User: What is the target, and where does the binder sit on it?

Reply: It is a PIN domain-containing protein from Cyanophyceae, possibly one domain of a longer chain. The binder, a nanobody, sits on a mostly helical surface where hydrophobic side chains lie among charged and polar ones. All structures and binding effects here come from computer modelling, not measurement.

User: Here are the sequences, numbered sequentially along each chain, with no antibody numbering scheme.

Target: MKAIFADTFYWIALINSRDTWHLRAIEVSQELSNSPLIISDGIIDELFAYSSKRGDLMRLKVSELYKIFLKDPNIQIIFYTPEIRQKGIDLYEQRPDKGYSLVDCISMVIMKEIGISEVLTNDKHFAQEGFTILFPE

Starting nanobody: DVQLQESGGGLVQAGGSLRLSCAASGSIFDFFELGWWRQAPGKEREFVARIRGFILIELADSVKGRFTISIDSAENTLALQMNRLKPEDTAVYYCFAKDEDDYWGQGTQVTVSS

Here is the predicted structure of the unmutated complex.
């Protein structure tokens, strides 16, 4: 099966029942139940930042989600190295007019290096760089 | 005030199949953990299957390869497909849901005859 990069958008949609995309993300998760998923340090950090001021329940859900990332054999965490971070910063600098976050840039670098083209996001920045976004509308 | 309602239990011959369903009074998708437990007469309630965070599926060793847990988003239900049933699977099956608190259904009887 092809691996898929799972952006912060996807995980927030899954764990926040009030997210506009909640039901759609659940449907997608059931369709992809055996597909390998890739995430990074940056995605994990964004999830914890997202939950930090959203109450005890959301903070617990993100902590439990992190434990799921460690336990599920279909989920691989790519840890940042100085080299990957620098490549992300290089892309960030090469696209001064695009408004990409550093996390997005590093995610794109990871995807290119491991040869994956699909990403669980609605963020058109990934489409602008030639990736296939799985929540287009 | 969450209510869970199981359905699909019954009597089946060994080797047969049953599909259990569980509906919640609200949305089943409000719960971070959803699962099935069972209790045979004179035994303690035991874990059967669960889904956590809508992605992590765990099955008890005794049912791996025979049972499948799933969520039906169209029907707003949690399901347990039970194949190649054995007399040892005879039990009352309970739906379980958890967010802040634990919620249990009233149970549905599954009886597997030899």
């Amino acid at each position: 099966m092809k691996a898929i990069f799972a952006d912060t958008f996807y995980w927030i949609a899954l764990i926040n029942s009030r997210d506009t995309w909640h039901l759609r993300a659940i449907e997608v998760s059931q369709e992809l139940s055996n597909s390998p998923l890739i995430i990074s340090d940056g995605i994990i950090d964004e999830l914890f930042a997202y939950s930090s001021k959203r109450g005890d329940l959301m903070r617990l859900k993100v902590s439990e989600l992190y434990k799921i990332f460690l336990k599920d054999p279909n989920i691989q965490i790519i840890f940042y190295t100085p080299e990957i971070r620098q490549k992300g910063i290089d892309l960030y600098e090469q696209r001064p007019d695009k408004g990409y976050s550093l996390v997005d840039c590093i995610s794109m670098v990871i995807m290119k290096e491991i040869g994956i083209s699909e990403v669980l996001t609605n963020d058109k920045h990934f489409a602008q760089e030639g990736f296939t976004i799985l929540f287009p509308e | 005030d969450v209510q869970l309602q199981e359905s699909g239990g019954g009597l089946v011959q060994a080797g047969g199949s049953l599909r259990l369903s569980c509906a919640a009074s609200g949305s089943i998708f409000d719960f971070f953990e959803l699962g099935w437990w069972r209790q045979a007469p004179g035994k303690e309630r035991e874990f059967v299957a669960r889904i956590r965070g809508f992605i992590l599926i765990e099955l008890a060793d005794s049912v791996k390869g025979r049972f499948t847990i799933s969520i039906d988003s169209a029907e707003n239900t949690l399901a347990l497909q039970m194949n190649r049933l054995k007399p040892e699977d005879t039990a009352v099956y309970y739906c379980f849901a958890k967010d802040e608190d634990d919620y249990w259904g009233q149970g549905t009887q599954v009886t597997v005859s030899s």

Each mutant alters the template, meaning the best nanobody so far. What does Phe54→Asn in CDR2 do?

Reply: Computed binding goes down sharply. Phe54 rests against the target's Leu14, His22 and Ile26, and its backbone hydrogen-bonds to Ser29 and Gln30. With Asn, the nanobody cannot be placed reliably, so the new contacts are unknown. A small polar amide is probably a poor substitute on this largely hydrophobic patch.

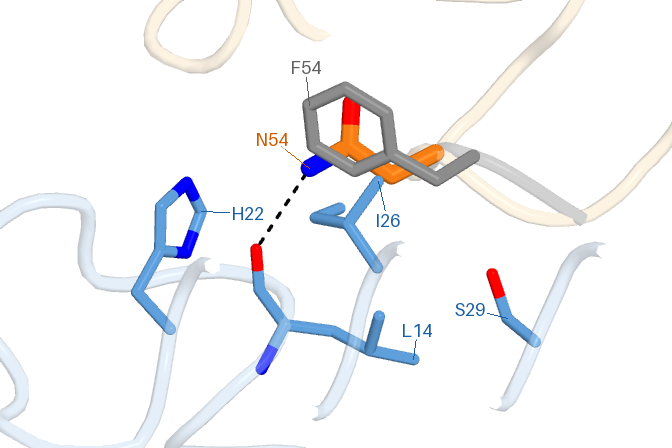
Phe54→Asn beside the target's Leu14, His22, Ile26 and Ser29, with the old side chain gray, the new one orange and target residues blue. Only one of the repeated predictions is pictured each time, with dashes for its possible hydrogen bonds; a bond that most other predictions lack is treated as absent in the text.

User: And Leu56→Ile, in the same loop?

Reply: It is expected to hurt badly. Leu56 lies against the target's Ile68 and Asp72, while the mutant has no trustworthy binding position. Both side chains are hydrophobic and equal in size, so shape may matter: Ile branches right next to the backbone.

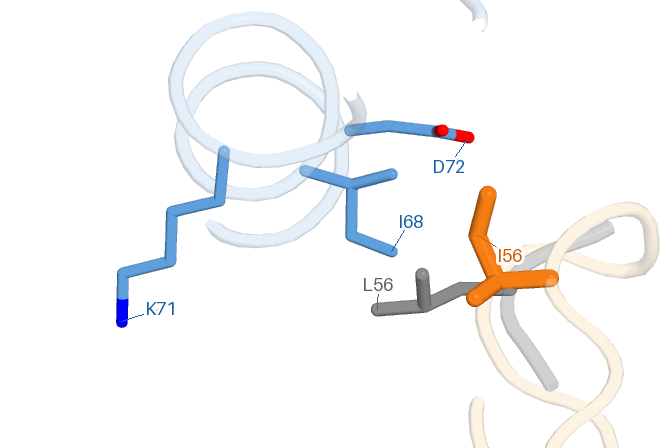
Leu56→Ile with the target's Ile68, Lys71 and Asp72.

User: What about Asp99→Trp in CDR3?

Reply: The modelled interaction is about as strong as before, and the template keeps Asp. Asp99 touches the target's Leu57 and forms a salt bridge with Lys61. Trp lies against both, so its added nonpolar surface may offset the lost charge pair.

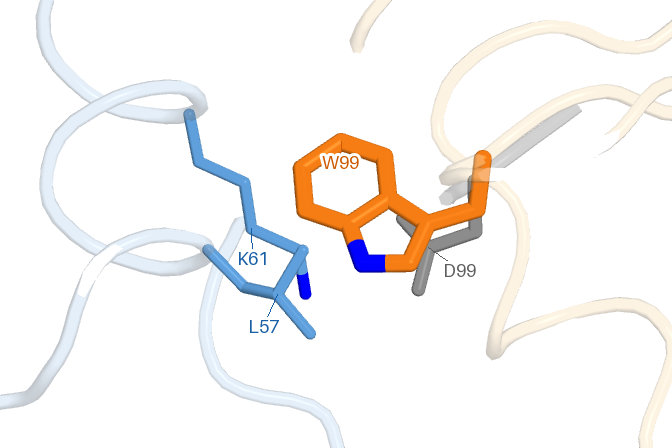
Asp99→Trp with the target's Leu57 and Lys61.

User: How does Arg52→Leu in CDR2 fare?

Reply: Computed binding goes up, and this mutant becomes the template. Arg52 forms a salt bridge with the target's Glu64 but also sits near the positive Lys71. Leu only grazes the target's Ile68, and the nanobody's Phe32 and Phe54 lose touch with Ile68 and Leu14, respectively. New packing hardly explains the gain; relief from charge repulsion might.

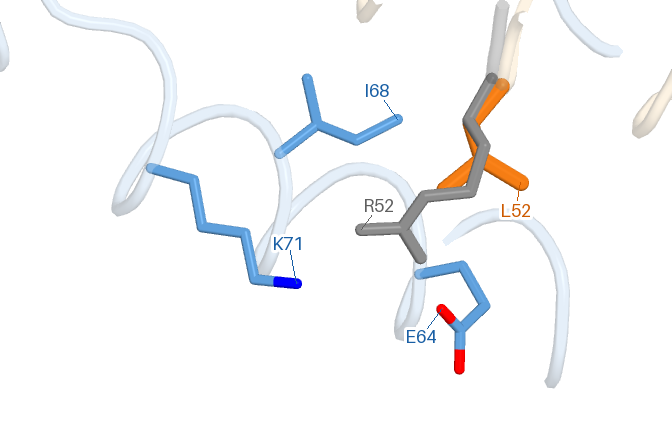
Arg52→Leu with the target's Glu64, Ile68 and Lys71.

User: What happens with Phe29→Met in CDR1?

Reply: Predicted binding holds steady, so Phe stays. Both residues hydrogen-bond through the backbone to the target's His22 and nestle against Leu23 and Ile26. The nanobody's Phe32 and Phe54 recover some contacts, to no net benefit. Position 29 apparently does not need a ring.

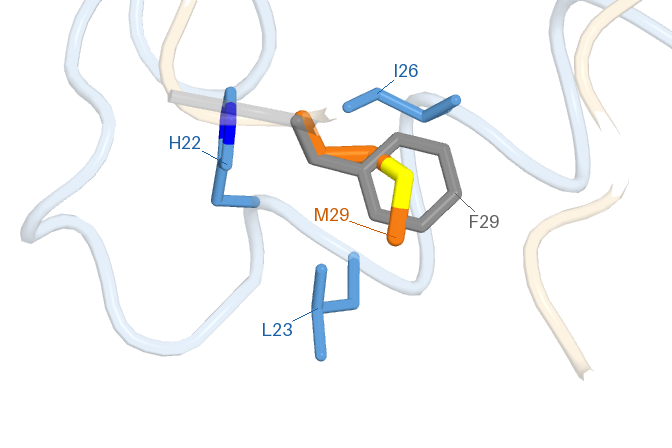
Phe29→Met with the target's His22, Leu23 and Ile26.

User: And Phe29→Gln?

Reply: The modelled interaction gets much weaker, and no dependable arrangement of the complex emerges. Gln is close to Met in size but ends in a polar amide, which suggests that the target's Leu23 and Ile26 need a hydrophobic partner.

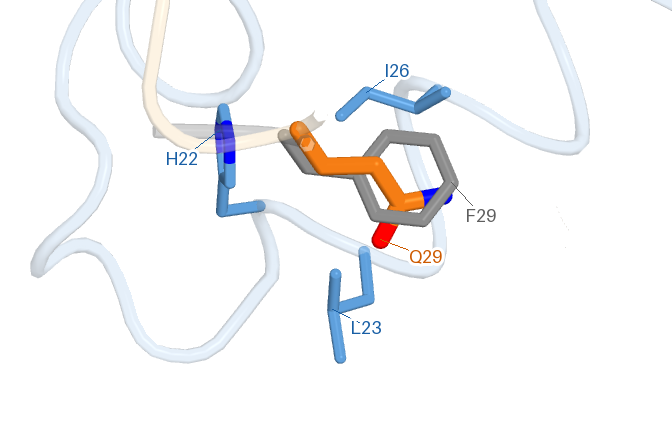
Phe29→Gln with the target's His22, Leu23 and Ile26.

User: What does Leu52→Phe do?

Reply: It is expected to hurt, so Leu remains. Where Leu just brushes the target's Ile68, Phe also reaches Lys61, Glu64 and Leu65, and the nanobody's Arg50 gains a salt bridge to Glu64. However, the nanobody's Phe29 loses the target's Leu23, and Phe32 trades Glu64 for Leu57. The ring may shift the loops unfavorably, though the contacts leave the cause uncertain.

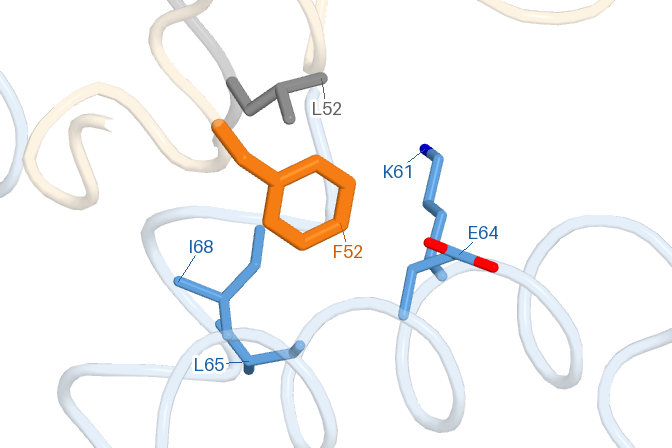
Leu52→Phe with the target's Lys61, Glu64, Leu65 and Ile68.

User: How about Leu56→Phe?

Reply: The modelled interaction gets stronger, and Phe56 joins Leu52 in the template. The ring keeps the target's Ile68 and Asp72 and adds Lys71, although the neighboring nanobody residue Ile55 loses Ile68. Given the result with Ile, this spot seems to suit a side chain that is slim near the backbone and broad farther out.

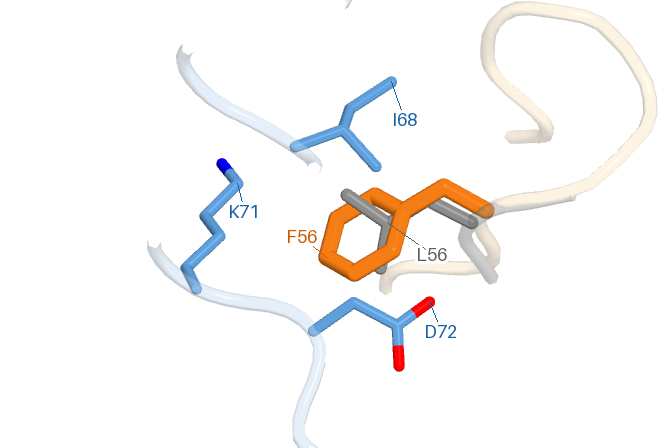
Leu56→Phe with the target's Ile68, Lys71 and Asp72.

User: What is the effect of Phe54→Ser?

Reply: Computed binding goes down. In this template Phe54 covers the target's His22 and Ile26, whereas Ser reaches only Ile26. The nanobody's Phe56 also shifts from the target's Lys71 and Asp72 toward Trp11. Contacts gained elsewhere do not compensate, and like Asn, Ser probably offers too little nonpolar surface.

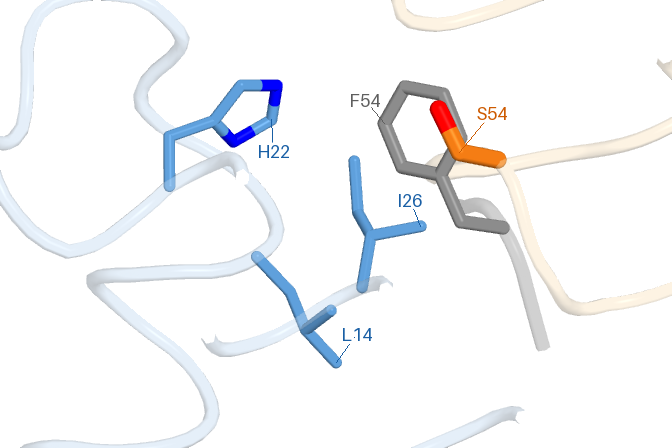
Phe54→Ser with the target's Leu14, His22 and Ile26.

User: And next door, Gly53→Phe?

Reply: This is expected to help, and Phe53 is carried into the template. Gly, lacking a side chain, makes only glancing contact with the target's Leu14. Phe fits against Ile15, Leu65 and Ile68 as well as Lys61 and Glu64, apparently filling a vacant hydrophobic hollow. Nearby, the nanobody's Phe54 gains a backbone hydrogen bond to the target's Gln30, and Phe56 exchanges Lys71 for Trp11 and Leu65.

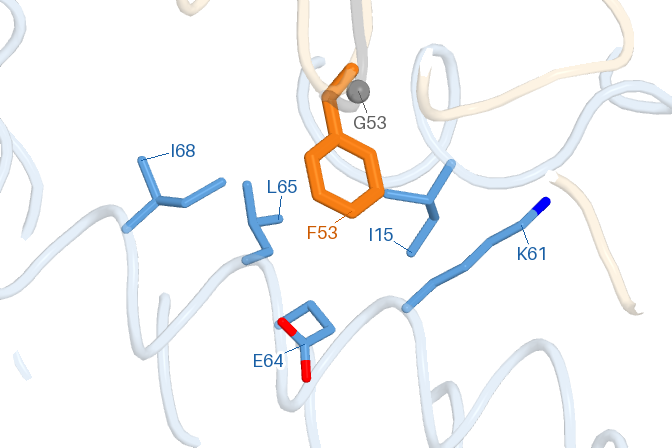
Gly53→Phe with the target's Ile15, Lys61, Glu64, Leu65 and Ile68.

User: What about Phe29→Val?

Reply: Computed binding is essentially unchanged, and the template retains Phe. Val preserves the backbone hydrogen bond to the target's His22 and sits against His22, Leu23 and Ile26, though the nanobody's Phe54 loses its bond to Gln30. Alongside Met and Gln, this suggests hydrophobicity counts for more than size at position 29.

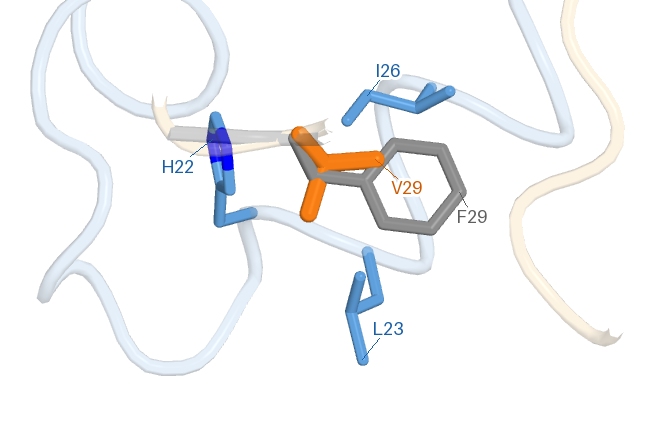
Phe29→Val with the target's His22, Leu23 and Ile26.

User: How does Ile55→Ala in CDR2 turn out?

Reply: The modelled interaction weakens. Ile55 leans on the target's Ser29, which Ala scarcely reaches. The nanobody's Phe54 also loses the target's Leu14 and Gln30, and Phe56 loses Leu65. Some bulk at position 55 may help seat the loop.

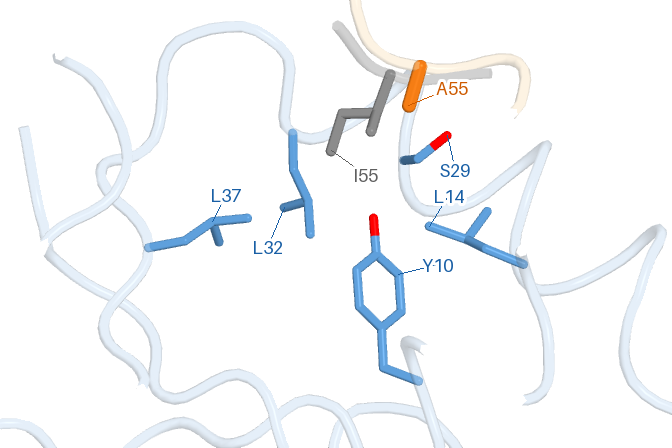
Ile55→Ala with the target's Tyr10, Leu14, Ser29, Leu32 and Leu37.

User: What does Phe53→Ser do?

Reply: Computed binding drops steeply. Ser only skims the target's Leu14, Ile15 and Ile68, giving up the ring's contacts with Lys61, Glu64 and Leu65. The nanobody's Phe54 and Ile55 lose contacts too, so an unfilled hollow likely unsettles the surrounding loop.

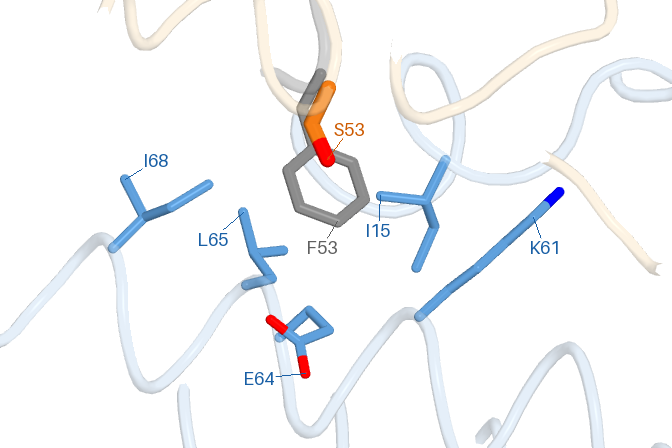
Phe53→Ser with the target's Ile15, Lys61, Glu64, Leu65 and Ile68.

User: And Glu58→Gln in CDR2?

Reply: It is expected to make little difference, so Glu is kept. The salt bridge to the target's Lys71 disappears, and Gln finds no lasting partner. The nanobody's Arg50 is also no longer near Lys71, so a lost attraction and a lost repulsion may roughly cancel.

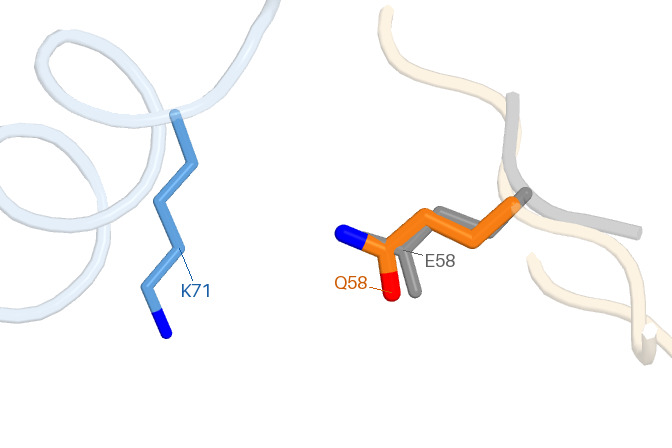
Glu58→Gln with the target's Lys71.

User: What happens with Phe54→Leu?

Reply: Computed binding falls. Phe54 now spans the target's Leu14, His22 and Ile26, with a backbone hydrogen bond to Gln30; Leu holds only Ile26. The nanobody's Phe56 also loses the target's Phe69 and Asp72. Since Asn, Ser and Leu all fall short, the ring's breadth probably matters as well as its hydrophobicity.

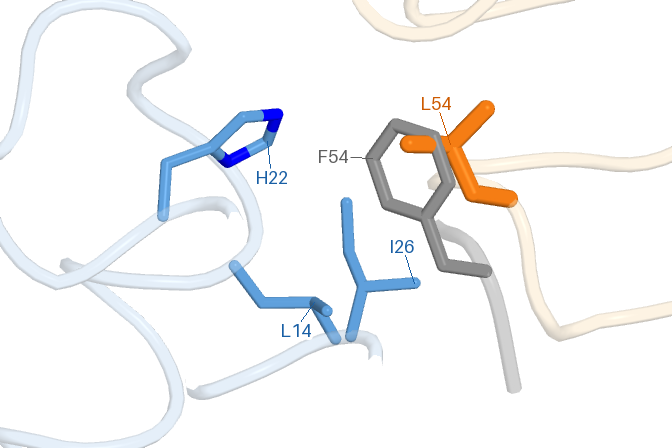
Phe54→Leu with the target's Leu14, His22 and Ile26.

User: How about Phe53→Ile?

Reply: The modelled interaction becomes far weaker. Ile contacts the target's Leu14, Ile15 and Leu65 but misses Lys61, Glu64 and Ile68, and the nanobody's Phe54 and Phe56 both lose contacts. A shorter, branched side chain seems unable to span the hollow as the flat ring does.

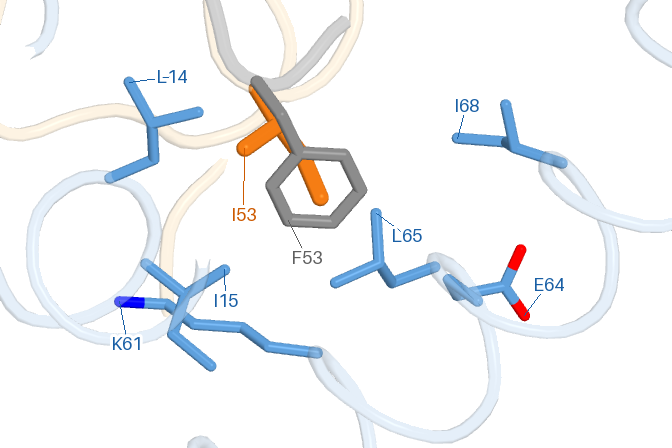
Phe53→Ile with the target's Leu14, Ile15, Lys61, Glu64, Leu65 and Ile68.

User: And Ile55→Gln?

Reply: Computed binding stays about level, leaving Ile in place. Gln maintains the contact with the target's Ser29 and adds a hydrogen bond to Tyr10, while the nanobody's Phe54 loses Leu14 and Phe56 loses Leu65 and Phe69. Compared with Ala, this suggests position 55 needs some size but can be polar.

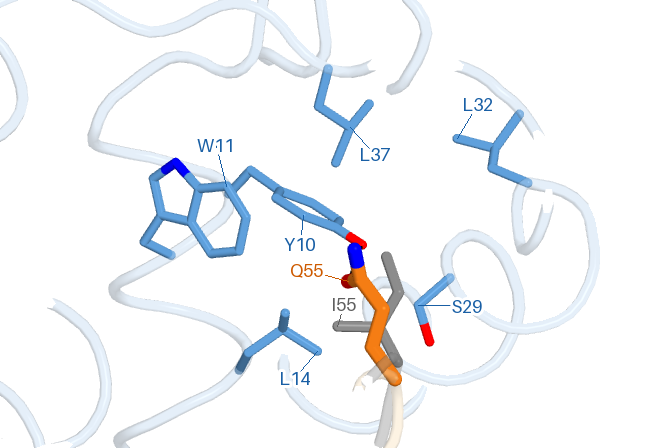
Ile55→Gln with the target's Tyr10, Trp11, Leu14, Ser29, Leu32 and Leu37.

User: Which design comes out best overall?

Reply: The one carrying Arg52→Leu, Gly53→Phe and Leu56→Phe, all in CDR2. Its predicted binding is far stronger than the starting nanobody's, and its interface is modelled with confidence.

Final nanobody: DVQLQESGGGLVQAGGSLRLSCAASGSIFDFFELGWWRQAPGKEREFVARILFFIFIELADSVKGRFTISIDSAENTLALQMNRLKPEDTAVYYCFAKDEDDYWGQGTQVTVSS

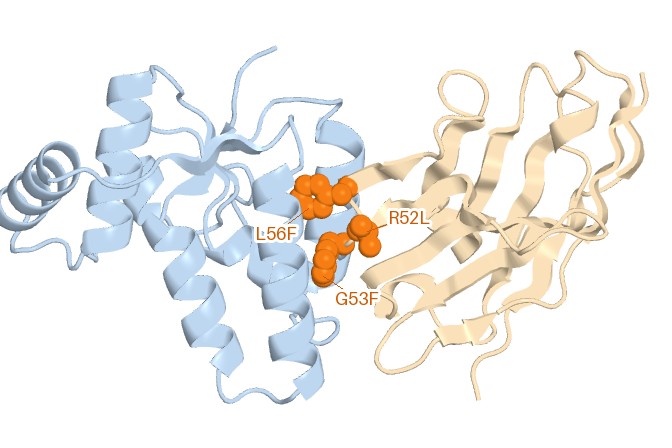
The whole final complex, with the target pale blue, the nanobody pale orange and the side chains that differ from the start as orange spheres.

User: So what does this target want from a binder?

Reply: The predictions favor an aromatic CDR2. The nanobody's Phe53 sits among the target's Ile15, Lys61, Glu64, Leu65 and Ile68. Phe54 covers the target's Leu14, His22 and Ile26, while Phe56 settles against its Trp11, Leu65, Ile68, Phe69, Asp72 and Ile75.

Around these rings, the predictions favor a hydrophobic residue at nanobody position 29, where Phe, Met and Val all serve, a modest neutral one such as Leu at 52, and something larger than Ala at 55. The salt bridges from positions 58 and 99 appear replaceable.

They argue against Gln at 29, Arg or Phe at 52, Ile at 56, and smaller side chains at 53 or 54, even hydrophobic ones.